Side-chain substitutions in a minibinder against cytochrome c4

This site on cytochrome c4 from Burkholderiales poses a problem of mixed chemistry. Methionines and valines, which offer nonpolar surface to cover, lie among charged and amide side chains, which are costly to take out of water unless they find new partners. The binder is a helical miniprotein of 64 residues. All structures and outcomes here are model predictions, and experiments might show different effects on binding.

The target sequence, which may be one domain of the protein: MQYLRIATLALGLICSSATSLSFAQDISAKIQVCGACHGLDGNSKIVGTPSLAGQPKTFLENQMVMIREGMRDIPAMKGQLDGLSDATIVAIAKFYTNSPAISQAGPRNPALFEKGQVISKEALCGTCHLPNYVGRDQMPRIAAQREDYLLYSMRQFRSNQATGRDTIMAASLYGMSDDDLKAIAHYLSQLK

The starting binder: MDEMFKHYLKVLKKLAKIQPPESVEYSLLRYYAQHKGEMDEEELEFVRRFSGNPEAFKEYLLSL

Modelled complex:
């Protein structure tokens, strides 16, 4: 009788462990797919493709849900989030939020860096993105993000073409010159 | 209430299941900031009802 009860508990534990491994393997496989473009660690080496490493968990969840539900249209992401459960989205966001952000920036241009630092301070970017630009909640990390993506994103906000993203950014960038945005993007991409 | 706004609230219901109430309320206020010139009085009163009331807004969303 005692050995039969022990065997029953061991069988139940094995089944539970197999289910947990299957979910973890599914998440790992999904992250490999994401990493083909966003970098395996979430630090993108592809022009125009944002880094996800070090992003706030809430920001990643919000944006993935918005993309999956069609509230944010990104042609390069079309279909990539289709059918992902909320649990899968939460797990992916947890992985990237805990991955260290590593700048992919090229050599620093001292004049452009200094100009971008001054403009970013005067525009109060650190009020929402925090003084170290690491972001919080729905305000993304902008420190160490790709320079080309920052510039693209700011242009989209300035022209009110960033559907499904925070409209406060559109107001924050209104009236800035393209040269101002280039300086800001260069500066922020060089940070940690 | 406009069909785009109704659809947005259904998307916010999904976020309400995984995010703090304050984050979901911020998303409502973001929609208001972006669309207020297009919103009718019923929609504006809806935003006024839930602005500053994140727990009540979450309860409303979960009831949809």

At the start, the binder's first helix lays H7, Y8, V11, K14, L15 and I18 along a target surface that includes N62, V65, M66, E69, M71 and V90. Binder Q19, in the following loop, reaches the backbone of target T58, and the second helix meets target Q138, D166 and T167. Each variant is made from the best design so far, the incumbent, and compared with it. Substitutions are always in the binder.

S23D is disfavored by the calculation. In the second helix, S23 hydrogen-bonds to target Q138 through both its backbone and its side chain, whereas the aspartate variant has no reliably placed complex. A small neutral hydroxyl may suit this close approach better than a carboxylate. Serine stays.

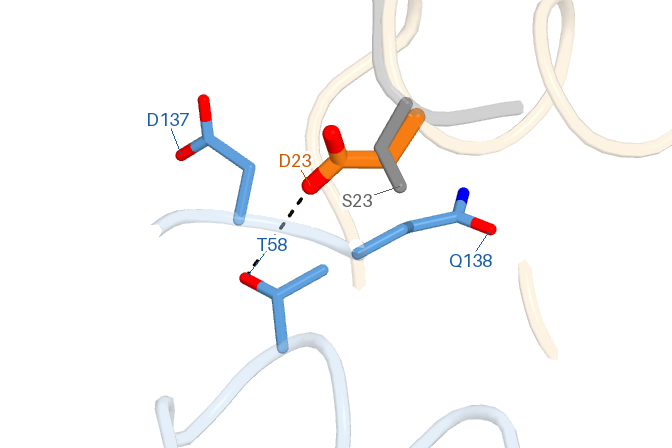
S23D beside target T58, D137 and Q138, with the old side chain in gray, the new one in orange and target residues in blue. Each close-up shows one of several predicted models, with close polar atoms joined by dashes; the text counts only contacts that most of the models share.

A33E is strongly favored and becomes the incumbent. The alanine, in the second helix, only grazes target T167, and the glutamate makes no lasting contact with the target. The contacts do not explain the gain.

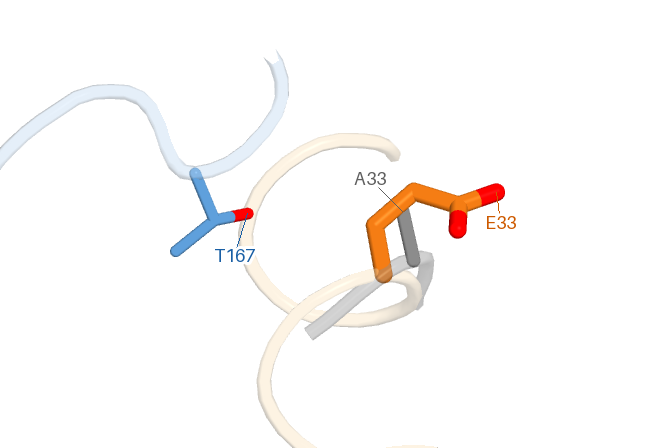
A33E with target T167.

The calculation strongly disfavors I18M. At the end of the first helix, I18 rests against target E61 and V90. Methionine keeps both and also reaches target V65 and D86, but binder V11 loses its contact with target M66. The longer side chain may shift the helix, so that touching more of the target locally costs packing elsewhere.

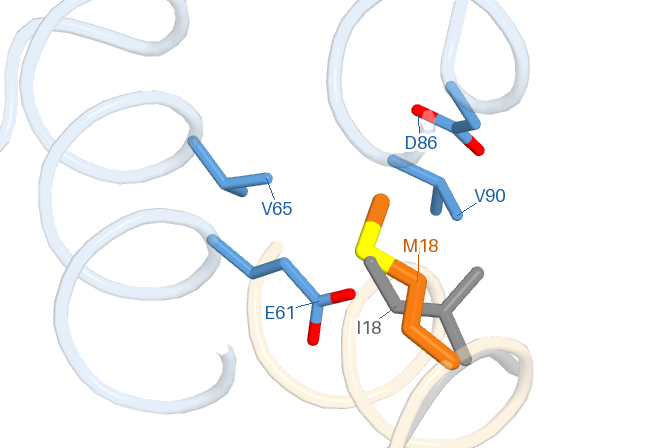
I18M among target E61, V65, D86 and V90.

H7K is favored and is carried forward with A33E. In the incumbent, this first-helix histidine lies against target M71 and hydrogen-bonds to the backbone of target E69. Lysine keeps only the M71 contact, so that hydrogen bond appears dispensable. Its flexible methylene chain may suit the methionine, and its charge the nearby glutamate, although no salt bridge is seen.

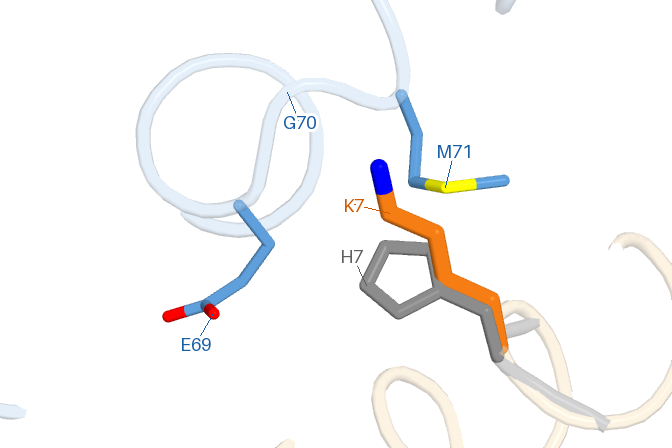
H7K near target E69, G70 and M71.

L15Y is strongly disfavored. From the first helix, L15 packs against target N62 and V65, and with tyrosine the model cannot place the binder with confidence. The space probably fits leucine's shape too closely to take a long, rigid phenol.

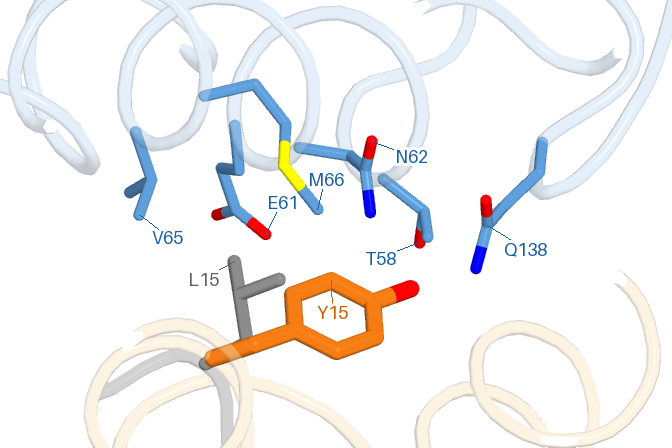
L15Y laid onto the earlier design's pose, with target residues including N62, V65 and M66.

L15R, at the same position, is also strongly disfavored by the calculation. No dependable arrangement replaces leucine's packing on target N62 and V65. Arginine could in principle pair with nearby target E61, but it likely brings too much length and charge to a partly buried spot.

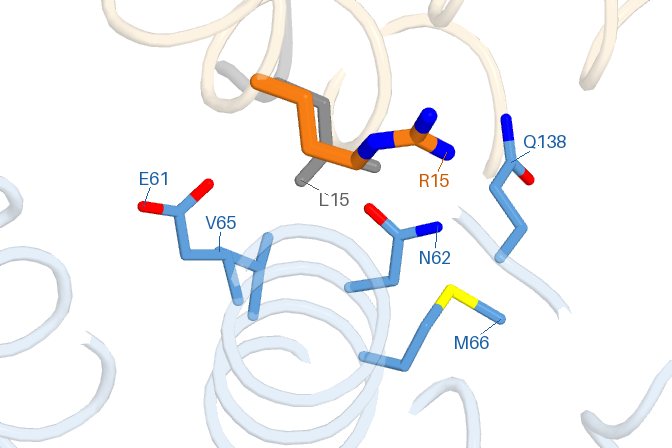
L15R with target E61, N62, V65, M66 and Q138.

The pair Y8L+V11F is strongly disfavored. Both original residues cover target M66 and M71 from the first helix, and V11 also touches target E69. The variant's bound geometry is uncertain. Moving the aromatic ring one turn along the helix may leave a gap at one position and crowd the other, but the two effects cannot be separated.

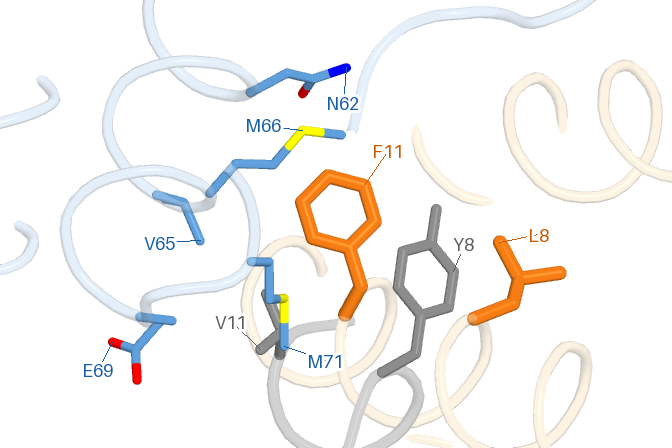
Y8L+V11F facing target N62, V65, M66, E69 and M71.

R30L leaves the calculation about indifferent, and the incumbent is kept. In the second helix, R30 lies against target D166 and I168 and forms a salt bridge with that aspartate. Leucine retains the packing without the bridge. This suggests that the charge pair adds little on balance, as is common where water competes for both partners.

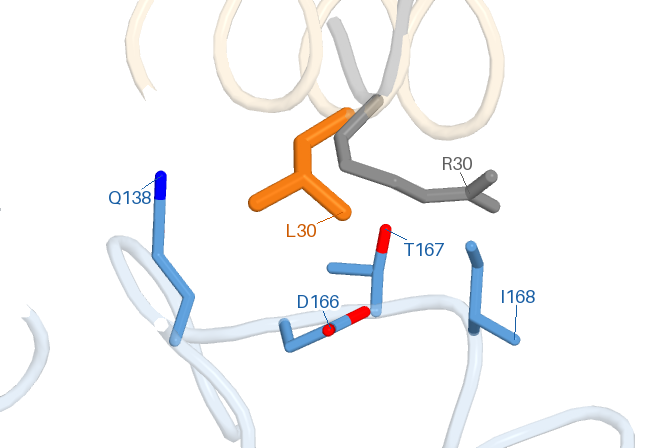
R30L near target Q138, D166, T167 and I168.

Q34T is neither favored nor disfavored to any clear degree, so glutamine stays. Farther along the second helix, Q34 touches target T167, and threonine keeps that contact while adding a hydrogen bond to it. The new bond may simply repay the ones given up to water.

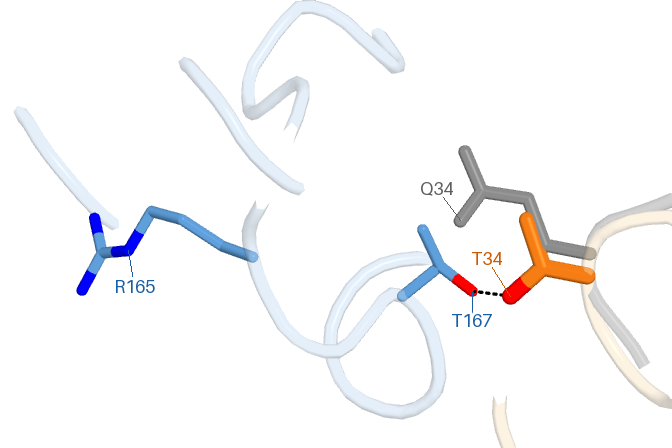
Q34T beside target R165 and T167.

I18T is strongly disfavored. In the present incumbent I18 leans on target V90, while the threonine variant yields no trustworthy complex. Threonine is branched like isoleucine, but smaller and polar. Taken with the methionine result, this suggests that the position needs both nonpolar surface and a particular shape.

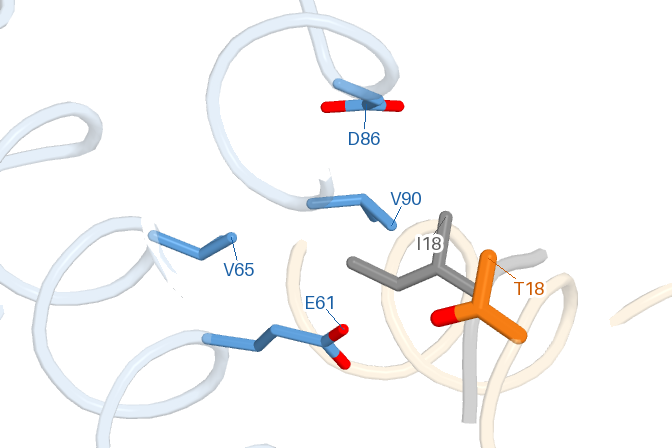
I18T with target E61, V65, D86 and V90.

K14E+L15F is strongly disfavored by the calculation. Binder K14 packs against target E69 and sits near the like charge of target R68, so glutamate could relieve one repulsion while creating another. Phenylalanine meanwhile enlarges the side chain that meets target N62 and V65. The variant has no reliable placement, and this result alone cannot assign the loss to either substitution.

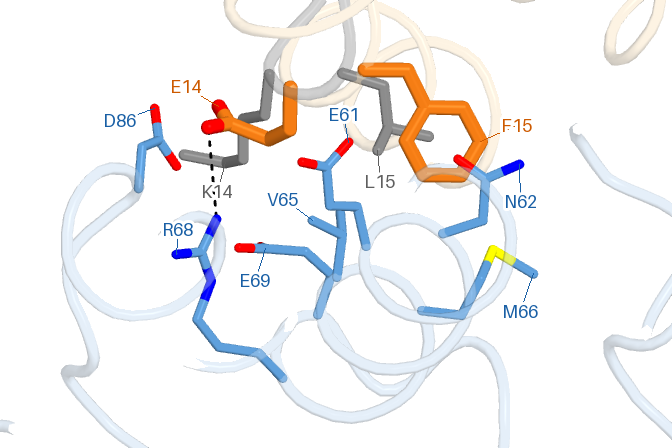
K14E+L15F with target residues including N62, V65, R68 and E69.

L15F alone is strongly disfavored too. Leucine's fit against target N62 and V65 again gives way to an uncertain complex. The ring is therefore enough to account for the preceding loss, which leaves the effect of K14E unknown. It also suggests that tyrosine's difficulty goes beyond its hydroxyl.

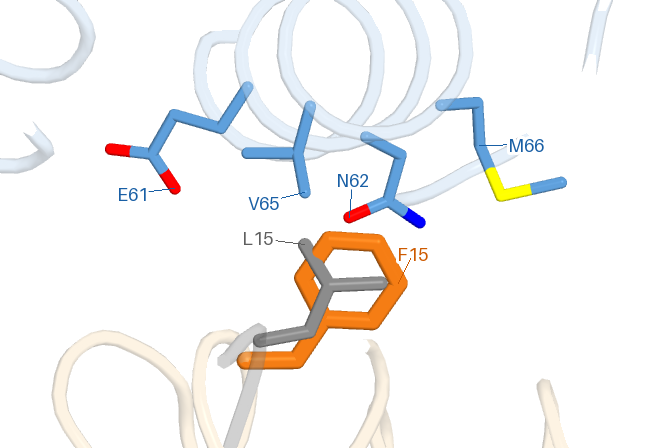
L15F beside target E61, N62, V65 and M66.

The calculation strongly disfavors L15I+Q34F. Isoleucine keeps leucine's contact with target V65 but loses target N62, while phenylalanine lies on target T167 as glutamine does. Branching closer to the backbone may spoil the fit at position 15, although neither substitution is tested alone and the ring at position 34 could contribute.

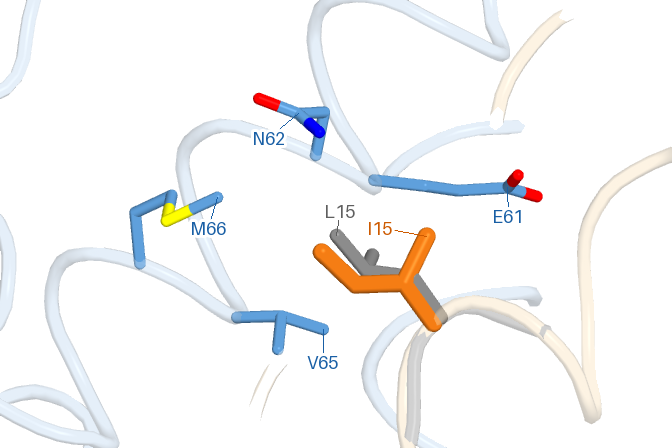
The L15I substitution with target E61, N62, V65 and M66.

Y8W is disfavored. Tyrosine spans target M66 and M71, whereas tryptophan touches only M71. Elsewhere, binder V11 also loses target M66, and binder Y26 loses its hydrogen bond to target D166, while binder Q19 gains hydrogen bonds to target E61 and N62. The larger ring seems to reseat the binder, with the new polar contacts failing to make up for what is lost.

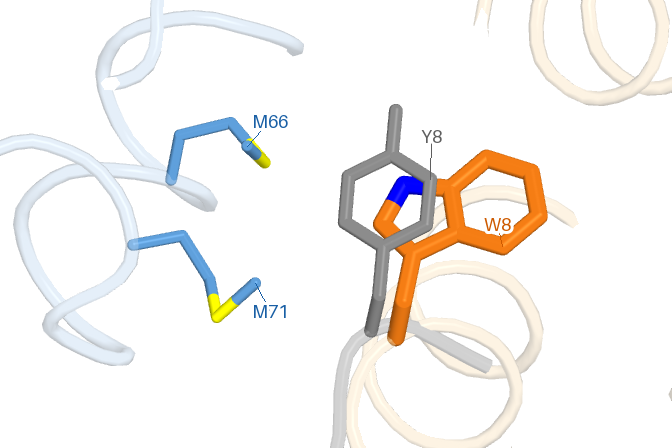
Y8W with target M66 and M71.

Q19P is strongly disfavored. In the loop between the first two helices, Q19 hydrogen-bonds to the backbone of target T58, and the proline variant cannot be positioned with any certainty. Proline donates no hydrogen bond and restricts the backbone, so it may both remove a polar contact and distort the turn.

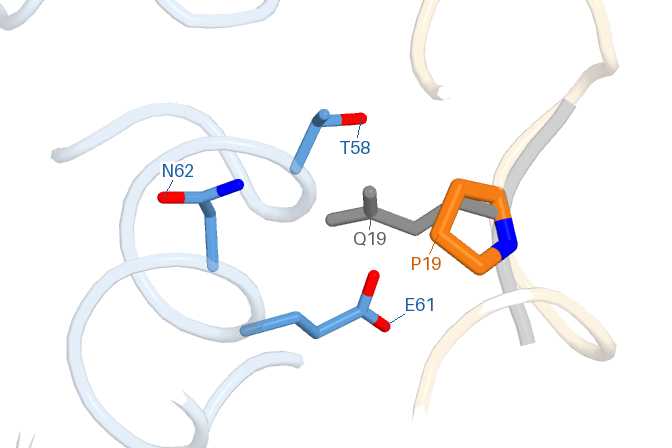
Q19P overlaid on the earlier design's pose, near target T58, E61 and N62.

L15N is strongly disfavored by the calculation. Leucine's packing on target N62 and V65 has no clear counterpart, since the bound arrangement is again unresolved. Asparagine is close to leucine in outline but polar, so excess bulk cannot explain every loss here. The position appears to need leucine's hydrophobicity as well as its shape.

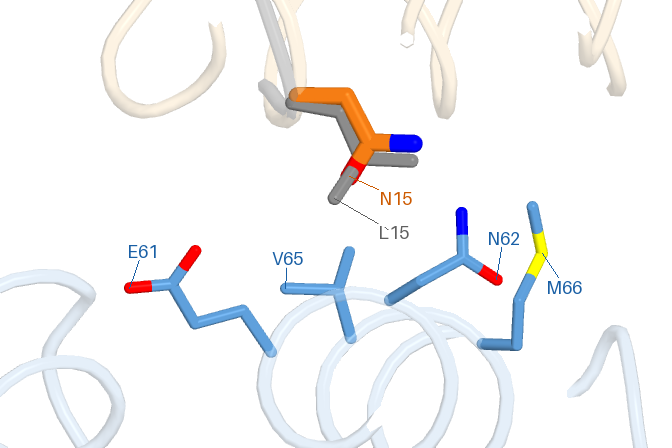
L15N superposed on the earlier design's pose, with target E61, N62, V65 and M66.

Q19H comes out about level with the incumbent and is not adopted. Histidine gives up the hydrogen bond to the target T58 backbone, forms one to target E61, and packs against target T58, E61 and N62. Set beside the proline result, this suggests that the loop can change polar partners as long as its backbone remains free to adopt the turn.

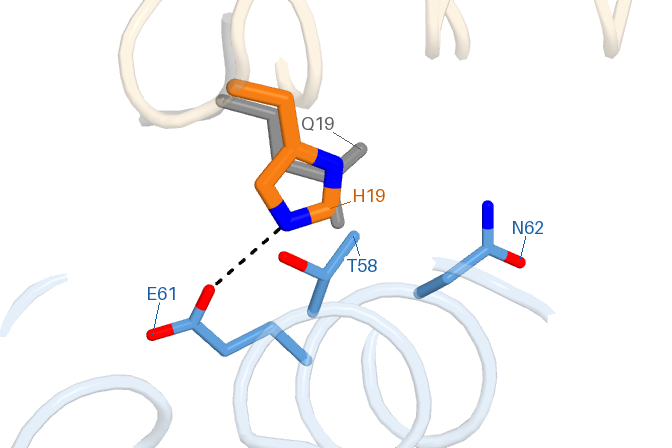
Q19H near target T58, E61 and N62.

S27D+R30K is strongly favored by the calculation, and both second-helix substitutions are kept. S27 hydrogen-bonds to target Q138; aspartate keeps that partner, adds a hydrogen bond to target N62 and touches target M66. At position 30, lysine still packs against target D166 and gains a hydrogen bond to target Q138, but lacks arginine's salt bridge and its contact with target I168. Binder V11 loses target M66, so that loss is not decisive in itself. A polar network linking target N62 and Q138 plausibly explains the gain, though neither substitution can be credited separately.

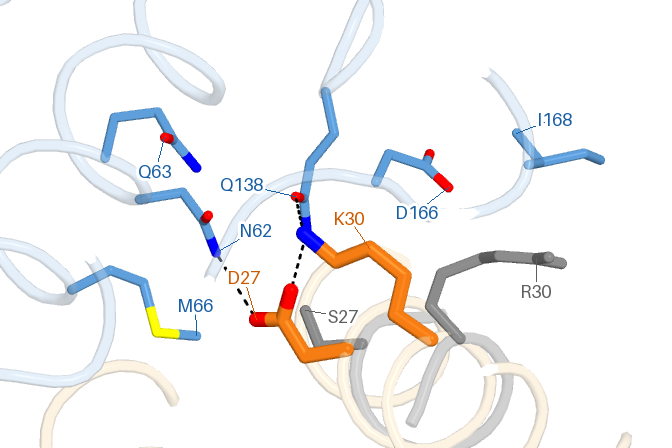
S27D+R30K among target N62, Q63, M66, Q138, D166 and I168.

The best design overall carries H7K+S27D+R30K+A33E. It is strongly favored over the start, and its interface is predicted with confidence.

Its sequence: MDEMFKKYLKVLKKLAKIQPPESVEYDLLKYYEQHKGEMDEEELEFVRRFSGNPEAFKEYLLSL

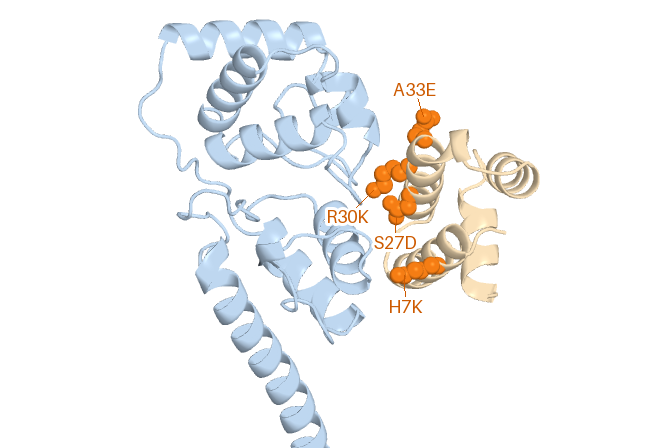
The whole final complex, with the target in pale blue, the binder in pale orange and the side chains that differ from the start as orange spheres.

Against this target, the predictions favor a closely fitted, largely nonpolar face on the first helix. That means leucine at binder position 15 against target N62 and V65, isoleucine at 18 against target V90, and tyrosine at 8 across target M66 and M71, with valine retained at 11. Lysine is preferred to histidine at 7, and binder K14 forms a salt bridge with target E69 in the final model.

On the second helix, they favor hydrogen bonding around target Q138, from serine at binder position 23 and from aspartate at 27 together with lysine at 30, while binder Y26 bonds to target D166. Glutamate is favored at 33 for reasons the contacts do not reveal. There is some latitude for histidine at 19, threonine at 34 and, at least alongside serine at 27, leucine at 30.

The predictions argue against aromatic, charged or polar replacements at 15, methionine or threonine at 18, tryptophan at 8, proline at 19 and aspartate at 23. Added contacts alone are a poor guide: the favored designs keep the nonpolar residues of the first helix and change the polar and charged surface around them.